A nanobody against ribonuclease P protein component 1

A lysine sits on a strand of ribonuclease P protein component 1 from an unclassified Candidatus Bathyarchaeota, offering a binder both a charged tip and a long hydrocarbon stem. Valines and glutamates share its strand, and helices lie nearby. The structures here are computer models, and every effect on binding is predicted from them, not measured.

The target sequence, possibly a single domain, is: MAVPQAHEILHHELIGLEVEVLEDSNPRNIGIKGTVIDESLNMLVIGQGKPRRVAKKDAVFKFALNGEVVKVEGQALQSRPEDRVKKTIKRRW

The starting nanobody is: QVQLQESGGGLVQAGDSLRLSCAASGRTSSILAMGWFRQAPGKEREFVAASGGGNDYADSVKGRFTISRNNAKNTVYLQMNSLKPEDTAVYYCVAWETLGGVHVVSLNNPAYWGQGTQVTVSS

Backbone model:
């Protein structure tokens, strides 16, 4: 699958992307780095050997996207992946 | 337009600390994150730190530098401890605007750059 451009990430499938957890309310999650191997409404599962489950709502993620590095507040990724991917962003301004 | 003004640079000895400040003026409501890049002589500009949606640091400064931000004053600070000669560089304050949504920032492409402040660390 093609890696999304930075502006597309909120509406793109996250499985397969390289990610690092920069912030989280659970400090044990800070520094988790690897590939997104699964996603649900509230969680990312990050693989680096054993899967690590990180709740989206309080986390800030760093994604590596073909020569770009993008910080994303995890609350913006809350939605089931099929719902988030199907949305078309329309700017009303 | 956003203008960024750095202050706090100077000449220090290895092991010393220095605190940089940067104030943003102009259309500051569009700023989502602020931070720092640096450029050593003969080298490419490199990311140092960003504050906005959490804090992020280059590996070379992690544990020694701390970024903080006062959003009400549109001011970012960089506390630089345990300085090394290799930290010698011009330090640029930078600011990011939204990229495709209010919660997304591309760290490679700051929208605004300050004029830079020289930091020199002698051994």
């Amino acid at each position: 699958m093609a890696v999304p451009q930075a502006h597309e990430i909120l509406h793109h499938e996250l499985i397969g992307l390289e990610v690092e957890v920069l912030e989280d309310s659970n400090p044990r999650n800070i520094g988790i780095k690897g590939t997104v191997i699964d996603e649900s409404l509230n969680m990312l599962v990050i693989g680096q050997g054993k899967p690590r489950r990180v709740a989206k709502k309080d986390a800030v993620f760093k994604f590596a996207l073909n020569g770009e590095v993008v910080k994303v507040e995890g609350q913006a990724l809350q939605s089931r992946p099929e719902d988030r991917v199907k949305k078309t962003i329309k700017r009303r301004w | 337009q956003v203008q960024l003004q750095e202050s706090g640079g100077g000449l220090v000895q290895a092991g010393d600390s220095l605190r940089l400040s940067c104030a943003a003026s102009g259309r500051t409501s569009s700023i989502l994150a602020m931070g720092w890049f640096r450029q050593a002589p003969g080298k490419e500009r490199e990311f140092v730190a960003a504050s906005g949606g959490g804090n992020d640091y280059a590996d070379s400064v992690k544990g020694r530098f701390t970024i903080s931000r006062n959003n009400a004053k549109n001011t970012v600070y960089l506390q630089m401890n345990s300085l090394k000669p290799e930290d010698t560089a011009v330090y640029y304050c930078v600011a990011w605007e939204t990229l495709g949504g209010v919660h997304v920032v591309s760290l490679n492409n700051p929208a605004y750059w300050g004029q830079g402040t020289q930091v020199t660390v002698s051994s």

Both chains are numbered sequentially, with no antibody numbering scheme. The lysine is the target's Lys71. In the binder's CDR2 loop, the backbones of Gly52 and Gly54 hydrogen-bond to it, while Asp56 forms a salt bridge with target Lys62. In CDR3, His103, Val105 and Leu107 pair backbone to backbone with target Glu73, Lys71 and Val69, respectively. Each round mutates the binder and is compared with the incumbent, the best design so far.

Round 1 introduces p.Val105His and p.Leu107Arg, and the change seems to hurt predicted binding. Both CDR3 positions pair with the target strand, and Leu107 also rests against Lys71. The variant cannot be placed reliably, so its contacts are unknown. Polar side chains may suit the lysine's stem poorly, and arginine brings like charge, but neither mutation can be blamed separately.

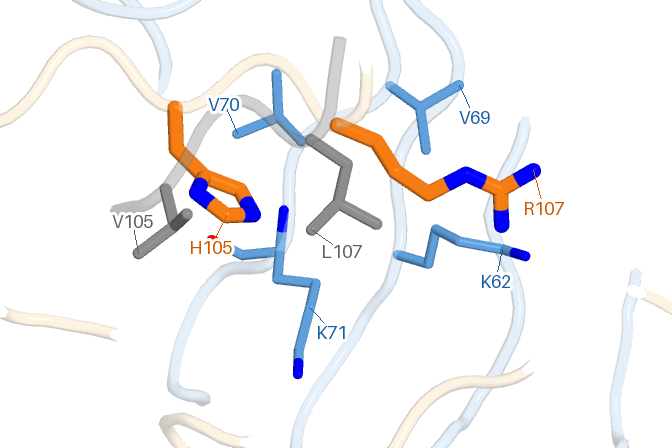
The mutations p.Val105His and p.Leu107Arg are laid onto the earlier pose near target Lys62, Val69, Val70 and Lys71, with old side chains gray, new ones orange and target residues blue. Each close-up shows one of several predicted models, with close polar atoms joined by dashes; the description keeps to bonds found in a majority of the models.

In round 2, the sequence containing p.Gly53Leu and p.Val105Ile is predicted to bind far more tightly. In CDR2, Gly53 only grazes target Val60, Lys71 and Glu73, whereas leucine settles against them and adds a backbone hydrogen bond to Lys71. Ile105 keeps its strand pairing and now leans on Lys71 too. Binder Gly54 gains a backbone hydrogen bond to target Glu23, while Asp56 loses contact with target Leu22, and Val104 with target Ile9 and Leu10. Burying more nonpolar surface around the lysine plausibly explains the gain, though the credit cannot be divided. Both mutations enter the incumbent.

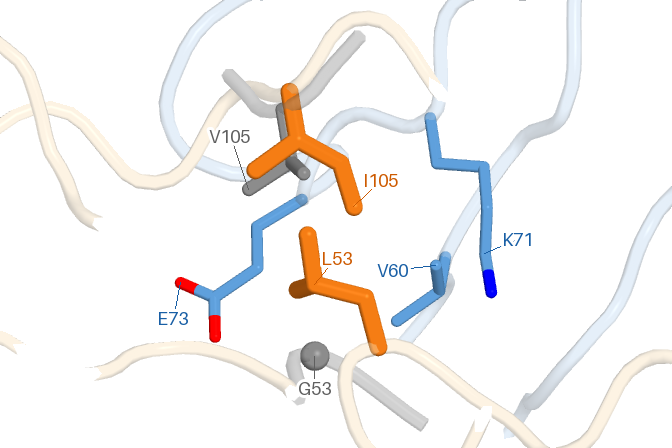
The mutations p.Gly53Leu and p.Val105Ile are shown with target Val60, Lys71 and Glu73.

Round 3 brings p.Leu53Lys and p.Ser106Thr, and as a result predicted affinity falls sharply. No dependable pose emerges. Lysine would put a positive charge where leucine covers target Val60 and Lys71, and threonine's extra methyl might disturb the hydrogen bond from binder Ser106 to target Glu68. Either could be responsible.

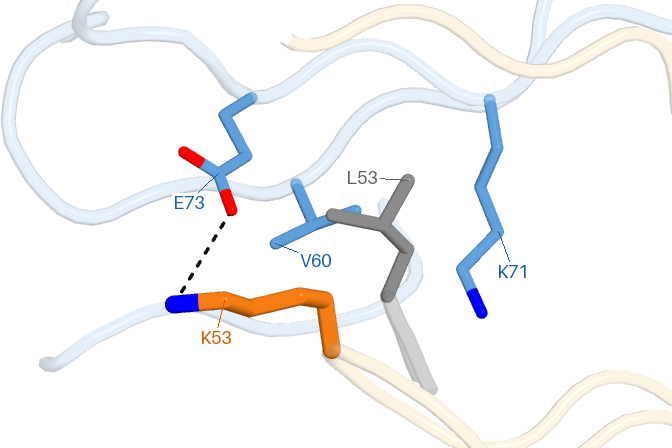
The mutation p.Leu53Lys is shown with target Val60, Lys71 and Glu73.

In round 4, p.Leu53Asp with p.Asp56His may render the binder far less potent than the incumbent, according to the prediction. Its position on the target is uncertain. Aspartate might complement Lys71, but it gives up leucine's nonpolar bulk and would lie near target Glu73. Histidine, meanwhile, cannot supply the negative charge that pairs with target Lys62.

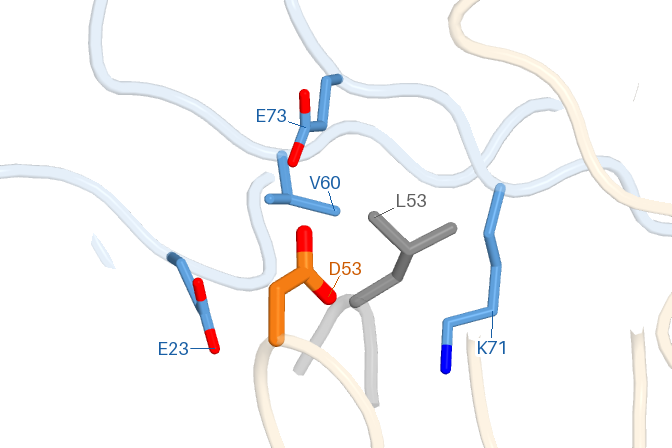
The mutation p.Leu53Asp is laid onto the earlier pose beside target Glu23, Val60, Lys71 and Glu73.

Round 5 combines p.Gly54Asp and p.Leu107Met, which seem to hurt predicted binding badly. In the incumbent, the Gly54 backbone bonds to target Glu23 and Lys71, and Leu107 lies against target Val69 and Lys71. The variant has no trustworthy pose. Methionine is a fairly conservative substitute, so an acid beside Glu23 is the likelier culprit, although this round does not isolate it.

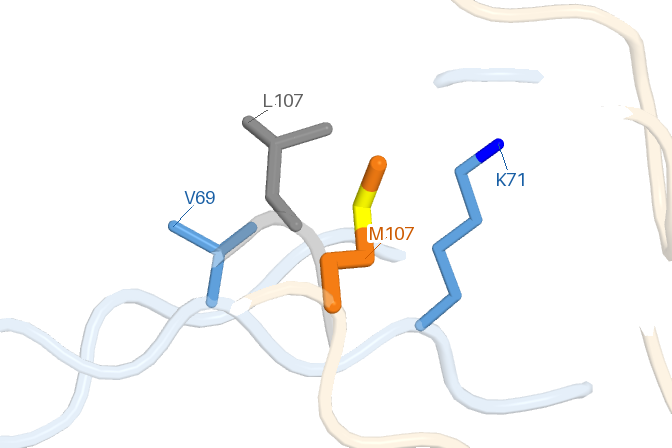
The mutation p.Leu107Met is shown with target Val69 and Lys71.

In round 6, the sequence containing p.Ile105Asn is predicted to bind far more loosely. Isoleucine provides both strand pairing and side-chain contact with target Lys71, and with asparagine the model finds no convincing placement. Valine and isoleucine are nonpolar, branch at the beta carbon and favor extended strands. Asparagine shares none of these traits, which may explain why an unchanged backbone is not enough.

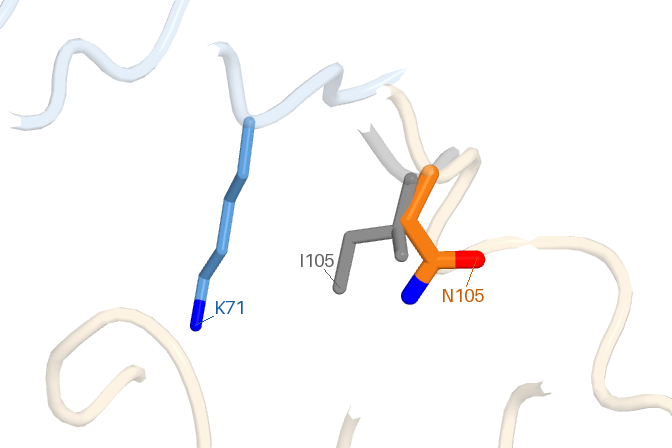
The mutation p.Ile105Asn is shown with target Lys71.

As a result of p.Val104Leu in round 7, predicted affinity decreases. This CDR3 valine touches target Ala6, in a helix, and Val72, on the strand. Leucine keeps Val72 and reaches Leu10 and Val70, but loses Ala6. The contacts alone do not explain the decline, though the smaller, beta-branched valine may fit better between helix and strand.

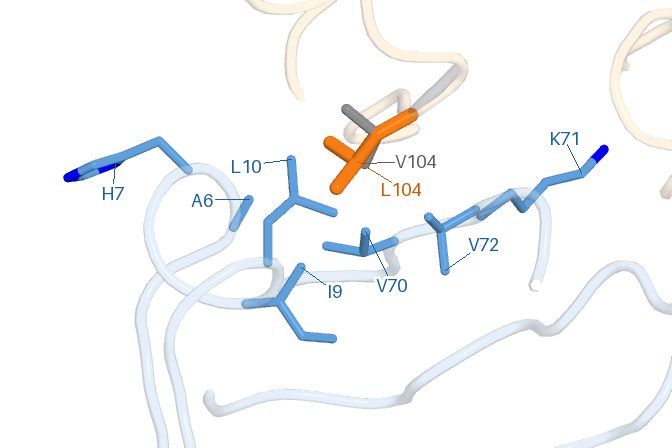
The mutation p.Val104Leu is shown among target residues including Ala6, Leu10, Val70 and Val72.

In round 8, p.Gly54His may render the binder far less potent, by the model's estimate. The backbone bonds to target Glu23 and Lys71 can no longer be confirmed, because the pose is unreliable. With aspartate also present in a much weaker design, a reasonable inference is that this spot has little room for a side chain or needs glycine's backbone freedom.

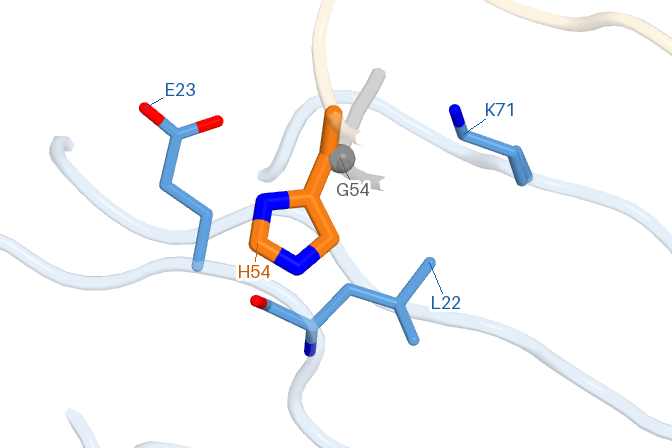
The mutation p.Gly54His is shown with target Leu22, Glu23 and Lys71.

The p.Ala50Pro change of round 9 seems to hurt predicted binding severely. Binder Ala50 only brushes target Lys71, so little direct contact is at stake, yet the variant has no well-defined pose. Proline restricts the backbone and removes an amide hydrogen, and it may distort the start of CDR2.

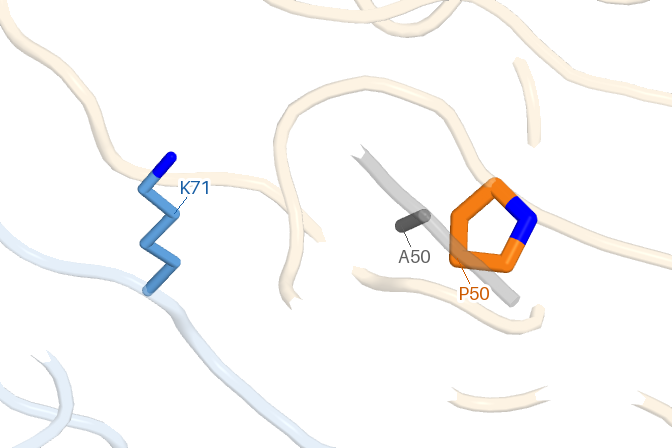
The mutation p.Ala50Pro is shown with target Lys71.

In round 10, the sequence containing p.Gly52Ala is expected to bind far more loosely. The backbone hydrogen bond to target Lys71 survives. Binder Leu53 gains contact with target Val72, and Val104 with target Ile9 and Leu10, but Ile105 no longer rests on Lys71. The added methyl may shift the loops around the lysine, although these contacts hardly account for so large a loss.

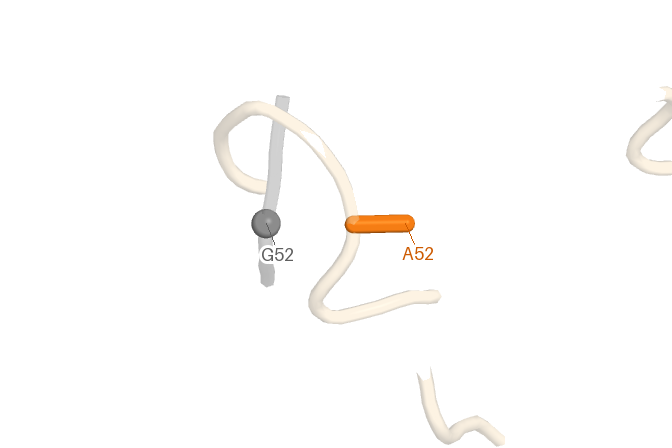
The mutation p.Gly52Ala is shown, with no target residue close enough to draw.

Round 11 makes p.Leu53Gln and p.Asp56Gln, and predicted affinity drops steeply as a result. The pose is unresolved. Glutamine offers neither leucine's nonpolar cover for target Val60 and Lys71 nor aspartate's charge for target Lys62. Positive, negative and neutral polar residues at position 53 have now all fared poorly, but always alongside another mutation.

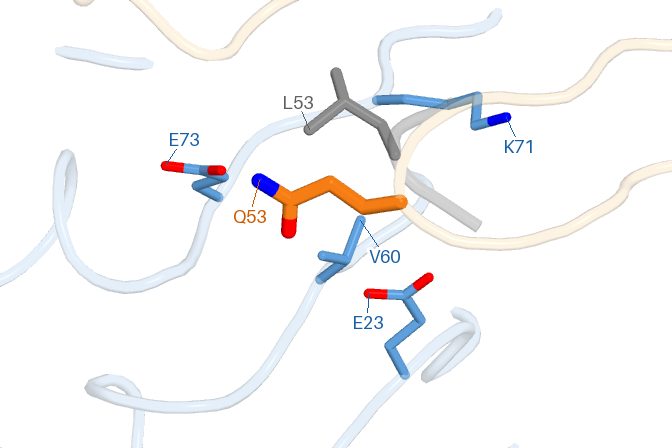
The mutation p.Leu53Gln is laid onto the earlier pose beside target Glu23, Val60, Lys71 and Glu73.

In round 12, p.Leu99Tyr may render the binder more potent than the incumbent, the prediction suggests. In CDR3, both leucine and tyrosine lie against His7 of the target's N-terminal helix. The partner is unchanged, so the gain may come from a broad aromatic ring meeting the histidine better than a branched aliphatic chain does. Tyr99 joins the incumbent.

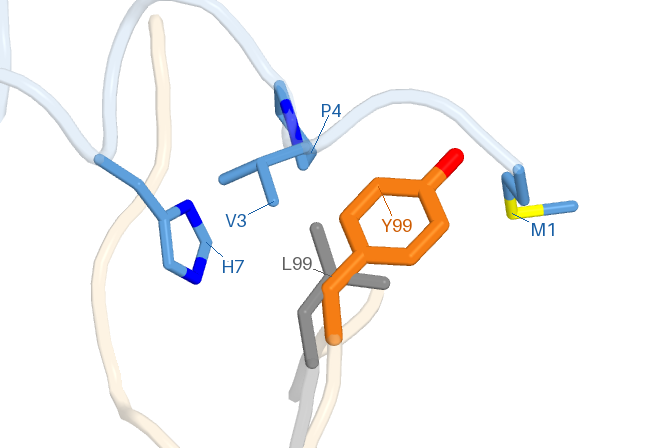
The mutation p.Leu99Tyr is shown with target Met1, Val3, Pro4 and His7.

The p.His103Asn change of round 13 seems to do almost nothing to predicted binding. Asparagine reproduces histidine's backbone pairing, additional hydrogen bond and close contact with target Glu73, suggesting that a hydrogen-bond donor matters more here than a ring. Binder Leu107 loses touch with Lys71, and Asn108 loses its hydrogen bond to the target Val69 backbone, at no evident net cost. His103 stays.

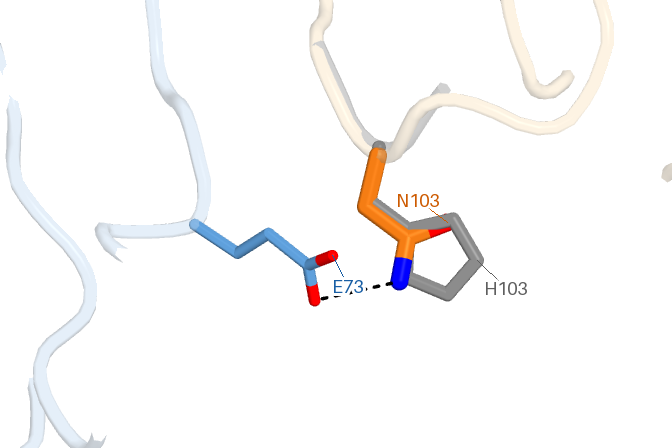
The mutation p.His103Asn is shown with target Glu73.

In round 14, the sequence containing p.Ser106Asn is predicted to bind about as tightly as the incumbent. Like serine, asparagine hydrogen-bonds to target Glu68. It also fits against Ala6 and Glu68 and bonds to the backbone of target Pro4. Binder Asn109, however, loses its own hydrogen bond to Glu68, so gains and losses may cancel. Ser106 stays.

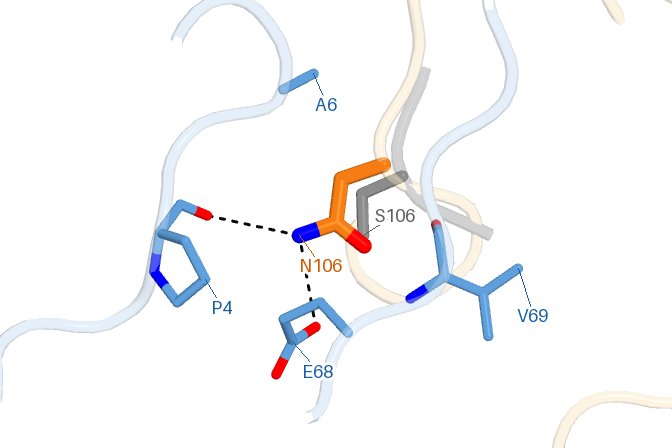
The mutation p.Ser106Asn is shown with target Pro4, Ala6, Glu68 and Val69.

With p.Gly100Tyr in round 15, predicted affinity holds roughly level. This CDR3 glycine makes only glancing contact with target Trp93, and tyrosine finds no lasting partner, so its ring apparently goes unused. Binder Ser106 gains contact with target Ala6, while Asn108 loses its bond to the Val69 backbone. The mutation is not kept.

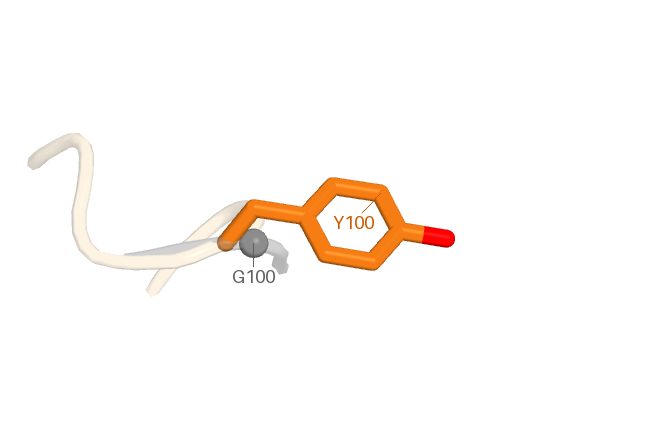
The mutation p.Gly100Tyr is shown, with no target residue close enough to draw.

In round 16, p.Gly100Asn may render the binder more potent, as modelled. Asparagine likewise has no persistent target contact. The changes at Ser106 and Asn108 recur, and Leu107 also loses touch with target Lys71. These contacts do not explain the gain, which might instead reflect a loop shape that asparagine favors and tyrosine does not. Asn100 is kept.

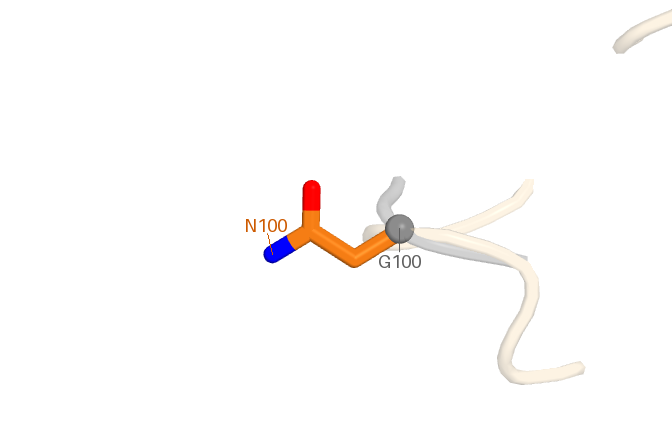
The mutation p.Gly100Asn is shown, with no target residue close enough to draw.

The best design overall carries p.Gly53Leu, p.Leu99Tyr, p.Gly100Asn and p.Val105Ile. Its interface is modelled with confidence, and it is predicted to bind far better than the starting nanobody.

Its sequence is: QVQLQESGGGLVQAGDSLRLSCAASGRTSSILAMGWFRQAPGKEREFVAASGLGNDYADSVKGRFTISRNNAKNTVYLQMNSLKPEDTAVYYCVAWETYNGVHVISLNNPAYWGQGTQVTVSS

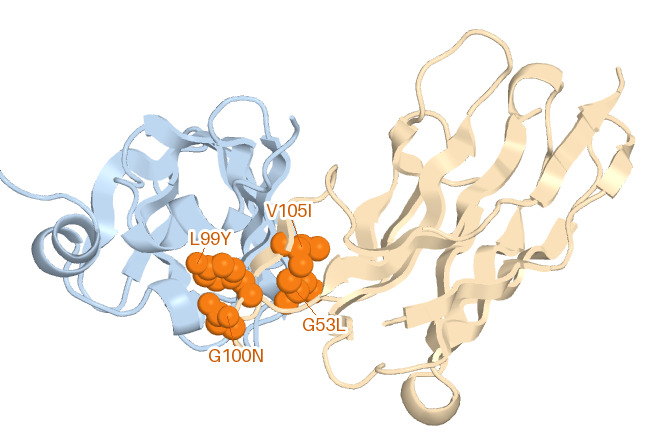
The whole final complex shows the target in pale blue and the binder in pale orange, with side chains that differ from the start as orange spheres.

The predictions favor a binder that surrounds target Lys71 and pairs with its strand. In CDR2, that means glycines at 52 and 54 for backbone hydrogen bonds, with leucine between them covering target Val60, Lys71 and Glu73. Asp56 supplies a salt bridge to target Lys62, though it is never tested alone.

In CDR3, positions 103, 105 and 107 carry the strand pairing. The models favor a nonpolar, beta-branched residue at 105 and retain leucine at 107. Histidine or asparagine serves at 103 against target Glu73, and serine or asparagine at 106 against target Glu68. Toward the target's N-terminal helix, they prefer valine to leucine at 104 and tyrosine to leucine at 99. Asparagine at 100 appears to help indirectly.

The predictions argue against side chains at 52 and 54, proline at 50 and polar residues at 105. On the weaker evidence of paired mutations, they also discourage polar or charged replacements at 53 and 107.